# Minibinder design against a putative colanic acid biosynthesis acetyltransferase

The target is a bacterial putative colanic acid biosynthesis acetyltransferase.

Target sequence: MHAWRRFLLRCFGARIGTGAHPYPKCRVWAPWNLVMGAHSCLADHVDCYSVAPITIGAYATVSQYSYLCAATHDYSADDFALRPKPITIGARAWVAADAFVGPGVTVGEGAVVGARASVFKDVPAWAVVGGNPARFLKWRVIRDGTTERS

Starting binder sequence: DEEDEFEEMLKELMEMVENAIEAFKEMERMAKRSGGSGGPPKRLRNLLVMMLLSVYRVLVRMIKEFEEEREAR

Nothing here has been assayed: all structures and effects on binding are a model's predictions.

## Step 1: M9→Q/M16→Q/E26→L/M27→L

The starting binder is the first reference. On its first helix, M9 touches target W4, M16 touches target L8, L9, F12 and P31, E26 meets target L82, and M27 meets target W32.

All told, this variant is predicted to bind the target more weakly, and it is dropped. The model cannot place it reliably. Putting polar Q16 into a hydrophobic patch may be costly, but no mutation is isolated.

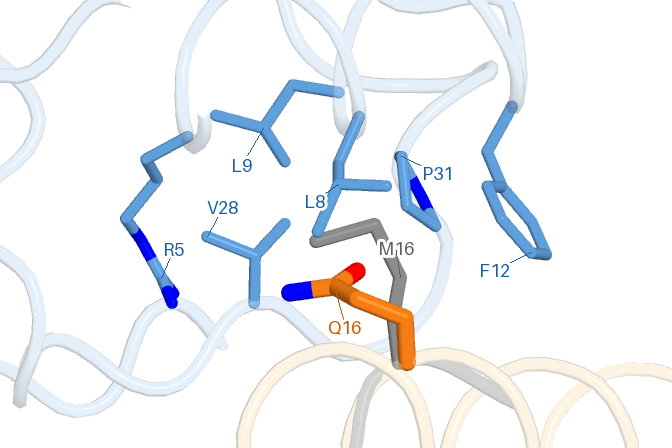
M16→Q laid onto the earlier pose, with the old side chain gray, the new one orange, and target residues including L8, L9, F12 and P31 blue. Only one of the repeated predictions is pictured each time, with dashes for its possible hydrogen bonds; some don't hold up in repeat predictions, and the text doesn't count them.

## Step 2: M9→V

Binder M9 rests against target W4 and makes a backbone hydrogen bond with it.

The model says M9→V weakens the interface, so the reference stands. No dependable pose emerges. Valine is short, β-branched and a poor helix former, so it may serve badly beside the tryptophan.

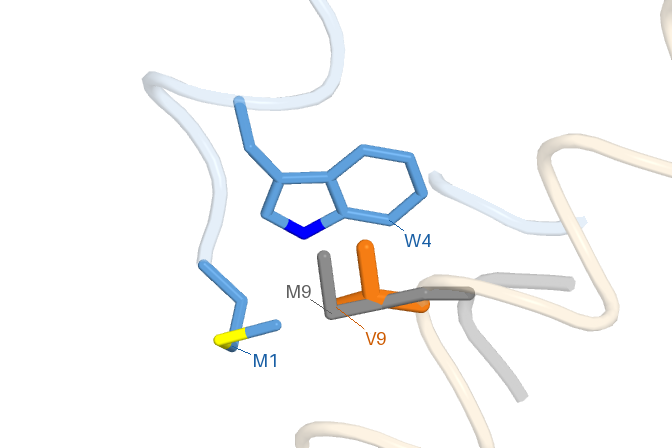
M9→V beside target M1 and W4.

## Step 3: E12→K

Binder E12, on the first helix, lies against target W4.

Under E12→K, predicted binding is worse, and E12 stays. The variant's placement is uncertain. One likely cause is that the reversed charge repels nearby target R5.

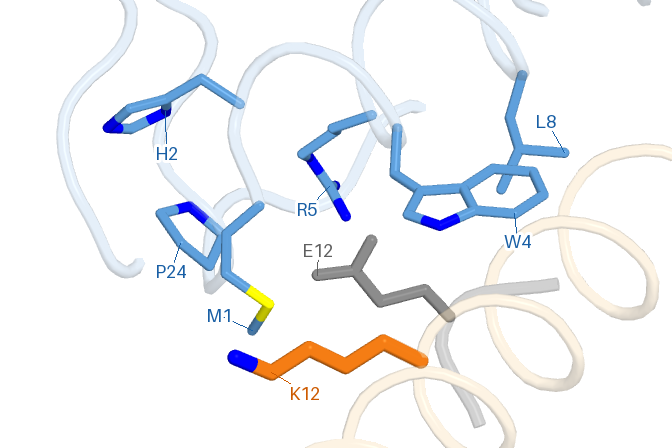
E12→K with target W4, R5, L8 and P24.

## Step 4: A20→S

Binder A20, midway along the first helix, touches target F12 and W32.

All told, the A20→S variant is predicted to bind more strongly, and it becomes the reference. S20 keeps only the W32 contact, and binder R33 leaves target A81. Serine adds a hydroxyl with little bulk, but the contacts do not explain the gain.

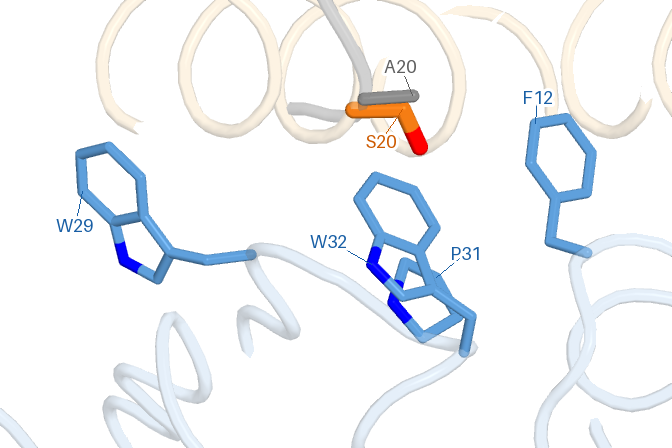
A20→S among target F12, W29, P31 and W32.

## Step 5: L13→H

Binder L13, on the first helix, sits against target L8 and F12.

The model says L13→H weakens the interface, and leucine is retained. There is no trustworthy pose to inspect, but histidine's polar ring is probably a poor partner for these hydrophobic side chains.

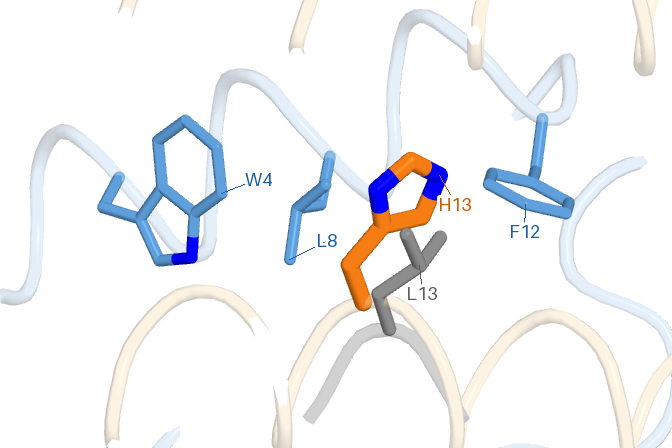
L13→H near target W4, L8 and F12.

## Step 6: E5→N

Binder E5, near the N-terminus, has no lasting contact with the target.

Under E5→N, predicted binding is essentially unaffected, and the reference is unchanged. N5 also finds no steady partner, which probably explains the tolerance. Elsewhere, binder M51 reaches target F12, and binder R33 comes near the like charge of target R83.

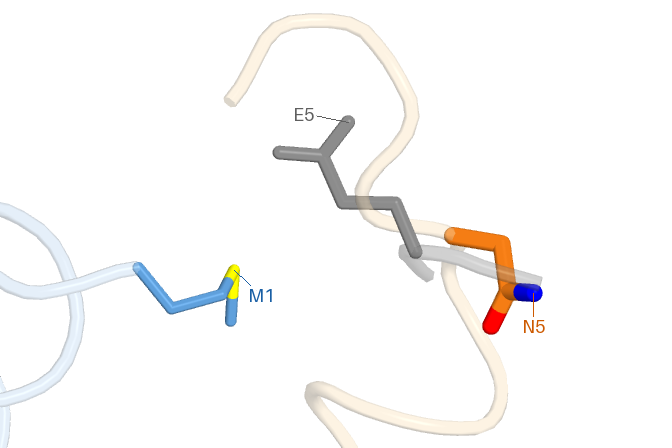
E5→N with target M1.

## Step 7: M9→A/N19→W

Binder M9 touches target W4. Further along the helix, N19 hydrogen-bonds to target R27 and lies against both R27 and W29.

All told, the M9→A/N19→W variant is expected to bind more weakly, and it is discarded. It has no well-defined pose. Alanine may be too short to cover target W4, while tryptophan may crowd target R27 and W29; either could be responsible.

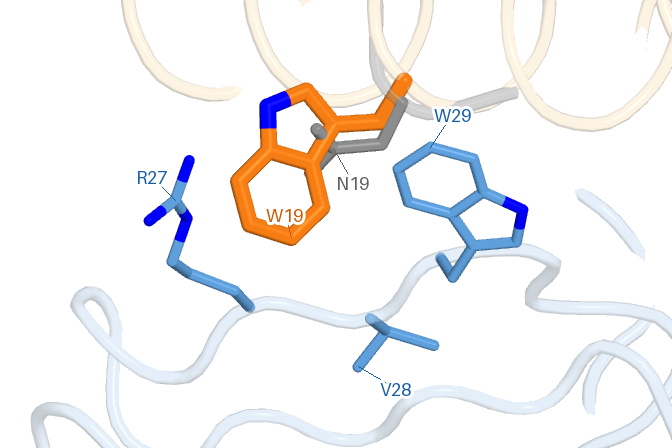
N19→W beside target R27, V28 and W29.

## Step 8: E12→R

In the current reference, binder E12 forms a salt bridge with target R5 and touches target P24.

The model says E12→R weakens the interface, so glutamate stays. The variant cannot be positioned with confidence. Arginine and lysine both lose here, suggesting that a positive charge trades attraction to target R5 for repulsion.

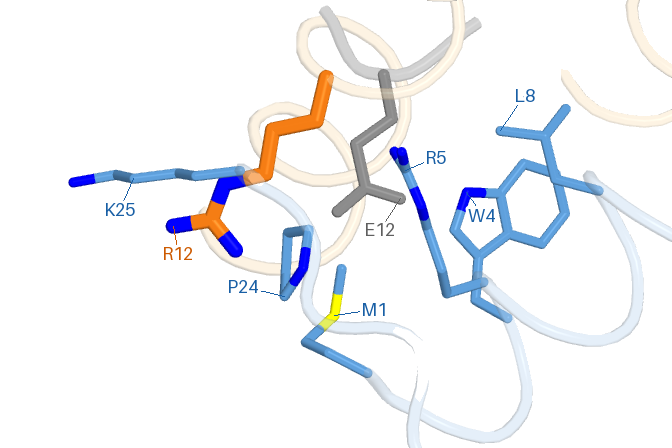
E12→R laid onto the earlier pose, near target W4, R5, P24 and K25.

## Step 9: M9→Q

Binder M9, which leans on target W4, changes to glutamine, this time alone.

Under M9→Q, predicted binding is better, and the mutation joins A20→S in the reference. Q9 still touches W4. Unlike valine or alanine, glutamine has roughly methionine's reach, which may preserve that contact, though the contacts do not show why it does better. The loss in step 1 therefore probably involves the other mutations.

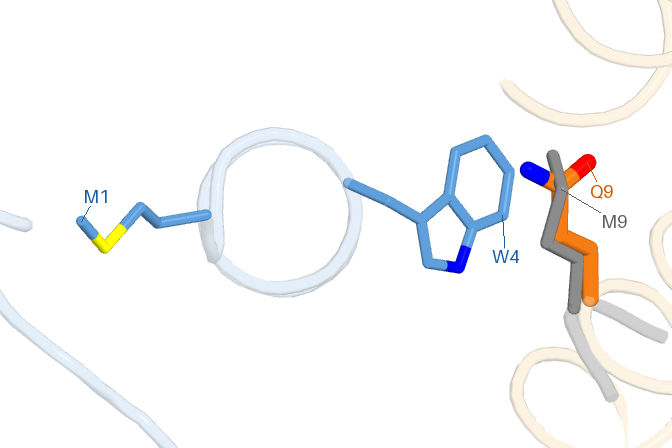
M9→Q beside target M1 and W4.

## Step 10: V17→T

Binder V17, on the first helix, presses against target F12.

All told, the V17→T variant is predicted to bind more weakly, and the reference keeps valine. T17 only grazes F12, and binder V58 loses target C11, although binder E12, M16 and S20 gain contacts with target W4, R5 and F12, respectively. Exchanging a methyl for a hydroxyl likely thins the hydrophobic cover on F12 in this background.

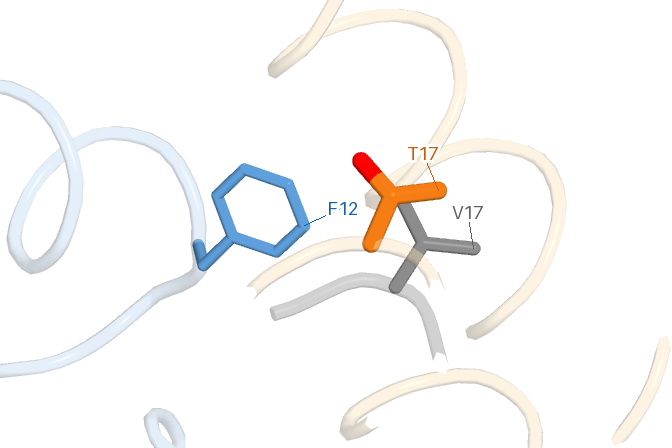
V17→T with target F12.

## Step 11: M16→I/A23→G/M27→I/M30→I

Along the binder's first helix, M16 touches target L8, L9, F12 and P31, and A23 touches target W29 and A30. Binder M27 meets target W32 and V51, and M30 meets target L82 and P84.

The model says this set weakens the interface, and none of it is kept. I16 loses target P31, and G23 hardly reaches its partners. I27 holds its contacts, and I30 adds target V51. Shorter reach at position 16 or a helix loosened by glycine could each account for the loss.

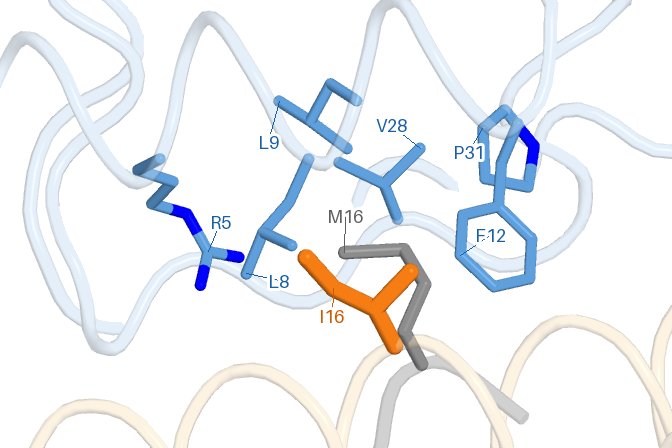
M16→I among target L8, L9, F12 and P31.

## Step 12: L47→Q/V58→I/R61→M/R70→K

On the binder's second helix, L47 touches target W32, V58 touches target W4, L8 and C11, and R61 touches target F7. R70 has no steady partner.

Under these mutations, predicted binding is about the same, so the reference stands. Q47 keeps target W32, I58 adds target F7, M61 adds target W4, and K70 remains free. This helix seems to tolerate the set, but the extra contacts bring no clear benefit.

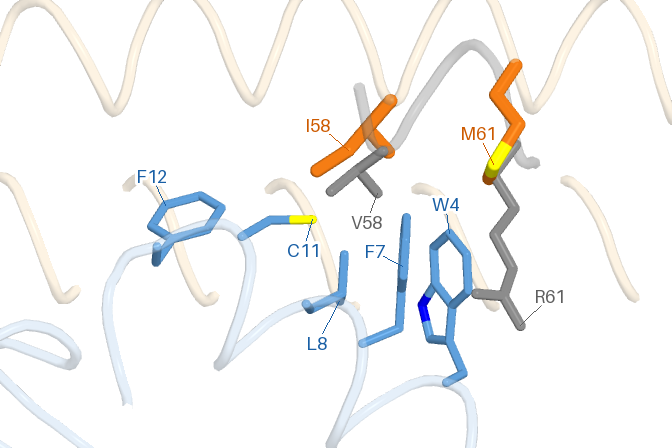
V58→I/R61→M with target W4, F7, L8 and C11.

## Step 13: V17→A/E26→G

Binder V17 touches target F12, while E26 only brushes target Y49 and L82.

All told, the V17→A/E26→G variant is expected to bind more weakly, and it is set aside. A17 still meets target F12, as binder V55 now does, and G26 has no stable contact. A smaller hydrophobic surface at position 17 or a more flexible helix at 26 may be to blame.

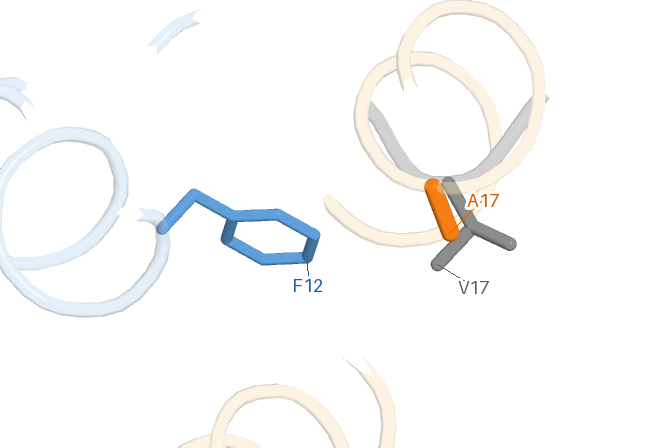
V17→A with target F12.

## Step 14: N19→D/M30→V

Binder N19 hydrogen-bonds to target R27, and binder M30 rests on target L82 and P84.

The model says N19→D/M30→V weakens the interface, and neither is adopted. D19 forms a salt bridge with target R27 and touches target W29, while V30 keeps the same partners, so the contacts leave the loss unexplained. Both new residues are poor helix formers, which may matter.

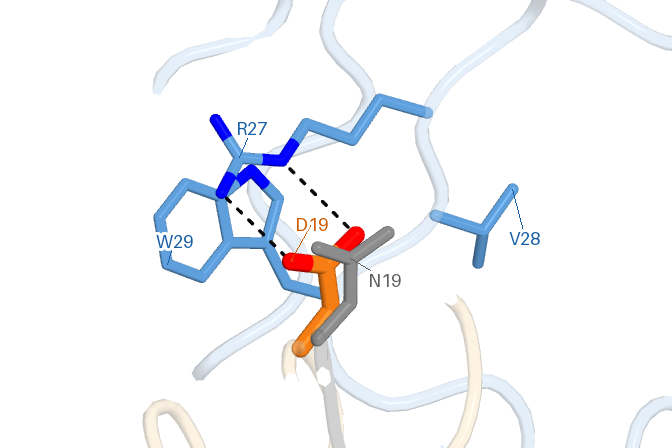
N19→D beside target R27, V28 and W29.

## Step 15: E22→D/L47→Q/S54→T/V55→A

On the binder's first helix, E22 touches target W29. On the second, L47 touches target W32, S54 hydrogen-bonds to the backbone of target C11 and touches target F12, and V55 skims F12.

Under these mutations, predicted binding is better, and all four enter the reference. D22 keeps W29 and adds a salt bridge with target R27. T54 lies against C11 and F12 without the hydrogen bond, while Q47 and A55 behave like their predecessors. Elsewhere, binder F24 gains target W32 and binder V58 loses target L8. The salt bridge and threonine's extra methyl are plausible contributors, but neither is isolated.

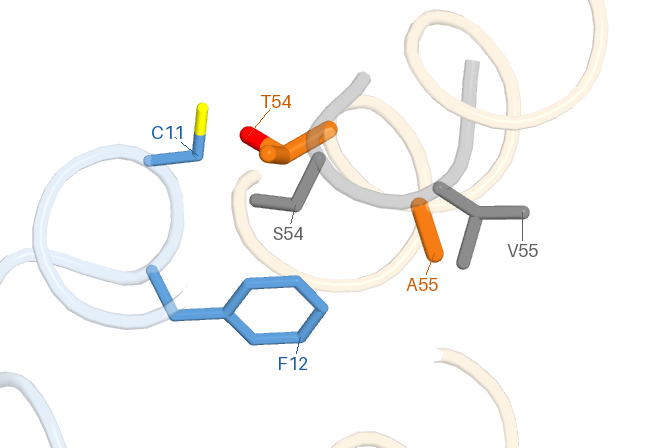
S54→T/V55→A beside target C11 and F12.

## Step 16: V17→T/M51→V

Binder V17 and M51 contact target F12 from the first and second helices, respectively.

All told, the V17→T/M51→V variant is predicted to bind more strongly, and it becomes the reference. T17 again makes only slight contact with F12. Binder V51 sits against target W32, which binder F24 no longer touches. Since V17→T alone loses in step 10, the gain may come from M51→V or from the pairing, though the background has also changed.

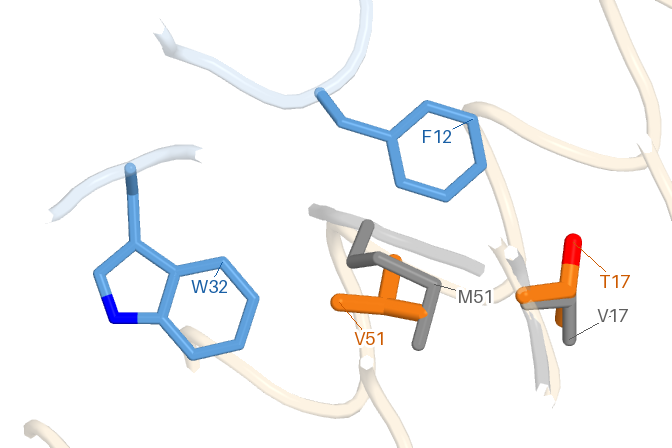
V17→T/M51→V with target F12 and W32.

## Step 17: F24→G

Binder F24, on the first helix, has no persistent target contact in the reference.

The model says F24→G greatly weakens the interface, and phenylalanine stays. G24 scarcely reaches target W32. Despite some new contacts elsewhere, binder E12 loses its salt bridge with target R5, and binder N19 lets go of target R27. These distant changes suggest that F24 supports the binder's own structure, which flexible glycine may unsettle.

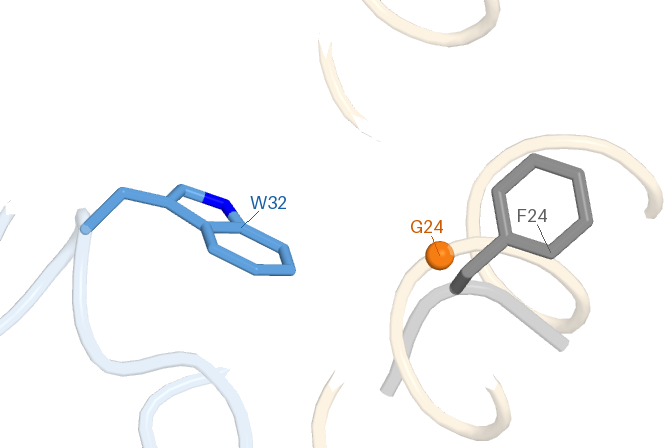
F24→G with target W32.

## The final design

The best design is the step 16 variant, carrying M9→Q/V17→T/A20→S/E22→D/L47→Q/M51→V/S54→T/V55→A. Its predicted binding is far better than that of the starting binder, and its interface is modelled with confidence.

Final binder sequence: DEEDEFEEQLKELMEMTENSIDAFKEMERMAKRSGGSGGPPKRLRNQLVMVLLTAYRVLVRMIKEFEEEREAR

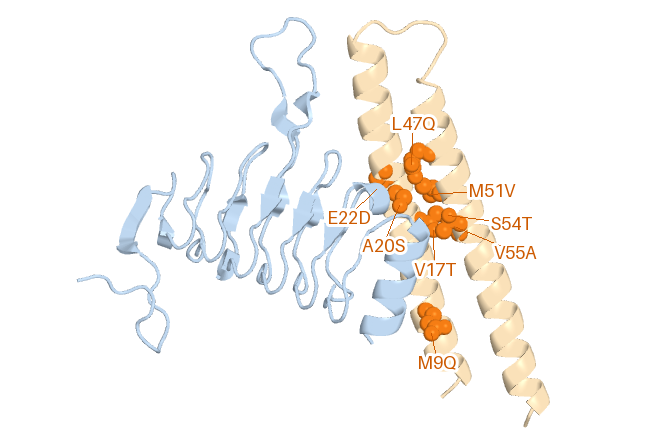
The final complex, with the target pale blue, the binder pale orange, and side chains that differ from the start as orange spheres.

## What this target wants from a binder

The predictions favor a helix that lays hydrophobic side chains along the target's nonpolar surface. Binder L13 covers target F12, and the long, flexible M16 spans target L8, L9, F12 and P31. Further on, binder M27 meets target W32 and V51, and M30 meets target L82 and P84. Small residues occupy the stretch between: binder S20 touches target W32 and shares a backbone hydrogen bond with target W29, while A23 fits against target W29 and A30.

Around this strip, the favored residues are polar. Binder position 9 prefers a long, unbranched side chain against target W4, with glutamine the best tried. Acidic E12 pairs with target R5, neutral N19 and acidic D22 engage target R27, and E26 hydrogen-bonds to target Y49.

The binder's second helix appears more tolerant, although its mutations are tested only in groups. Its Q47 and V51 touch target W32, T54 covers target C11 and F12, and V58, R61 and M62 together cover target W4, F7 and C11.

The predictions disfavor a positive charge at binder position 12, histidine at 13 and short side chains at 9. Threonine at 17 loses alone and succeeds only in combination. Every variant that puts glycine into the first helix does worse, most sharply at F24, so even a residue with no steady target contact can be worth keeping.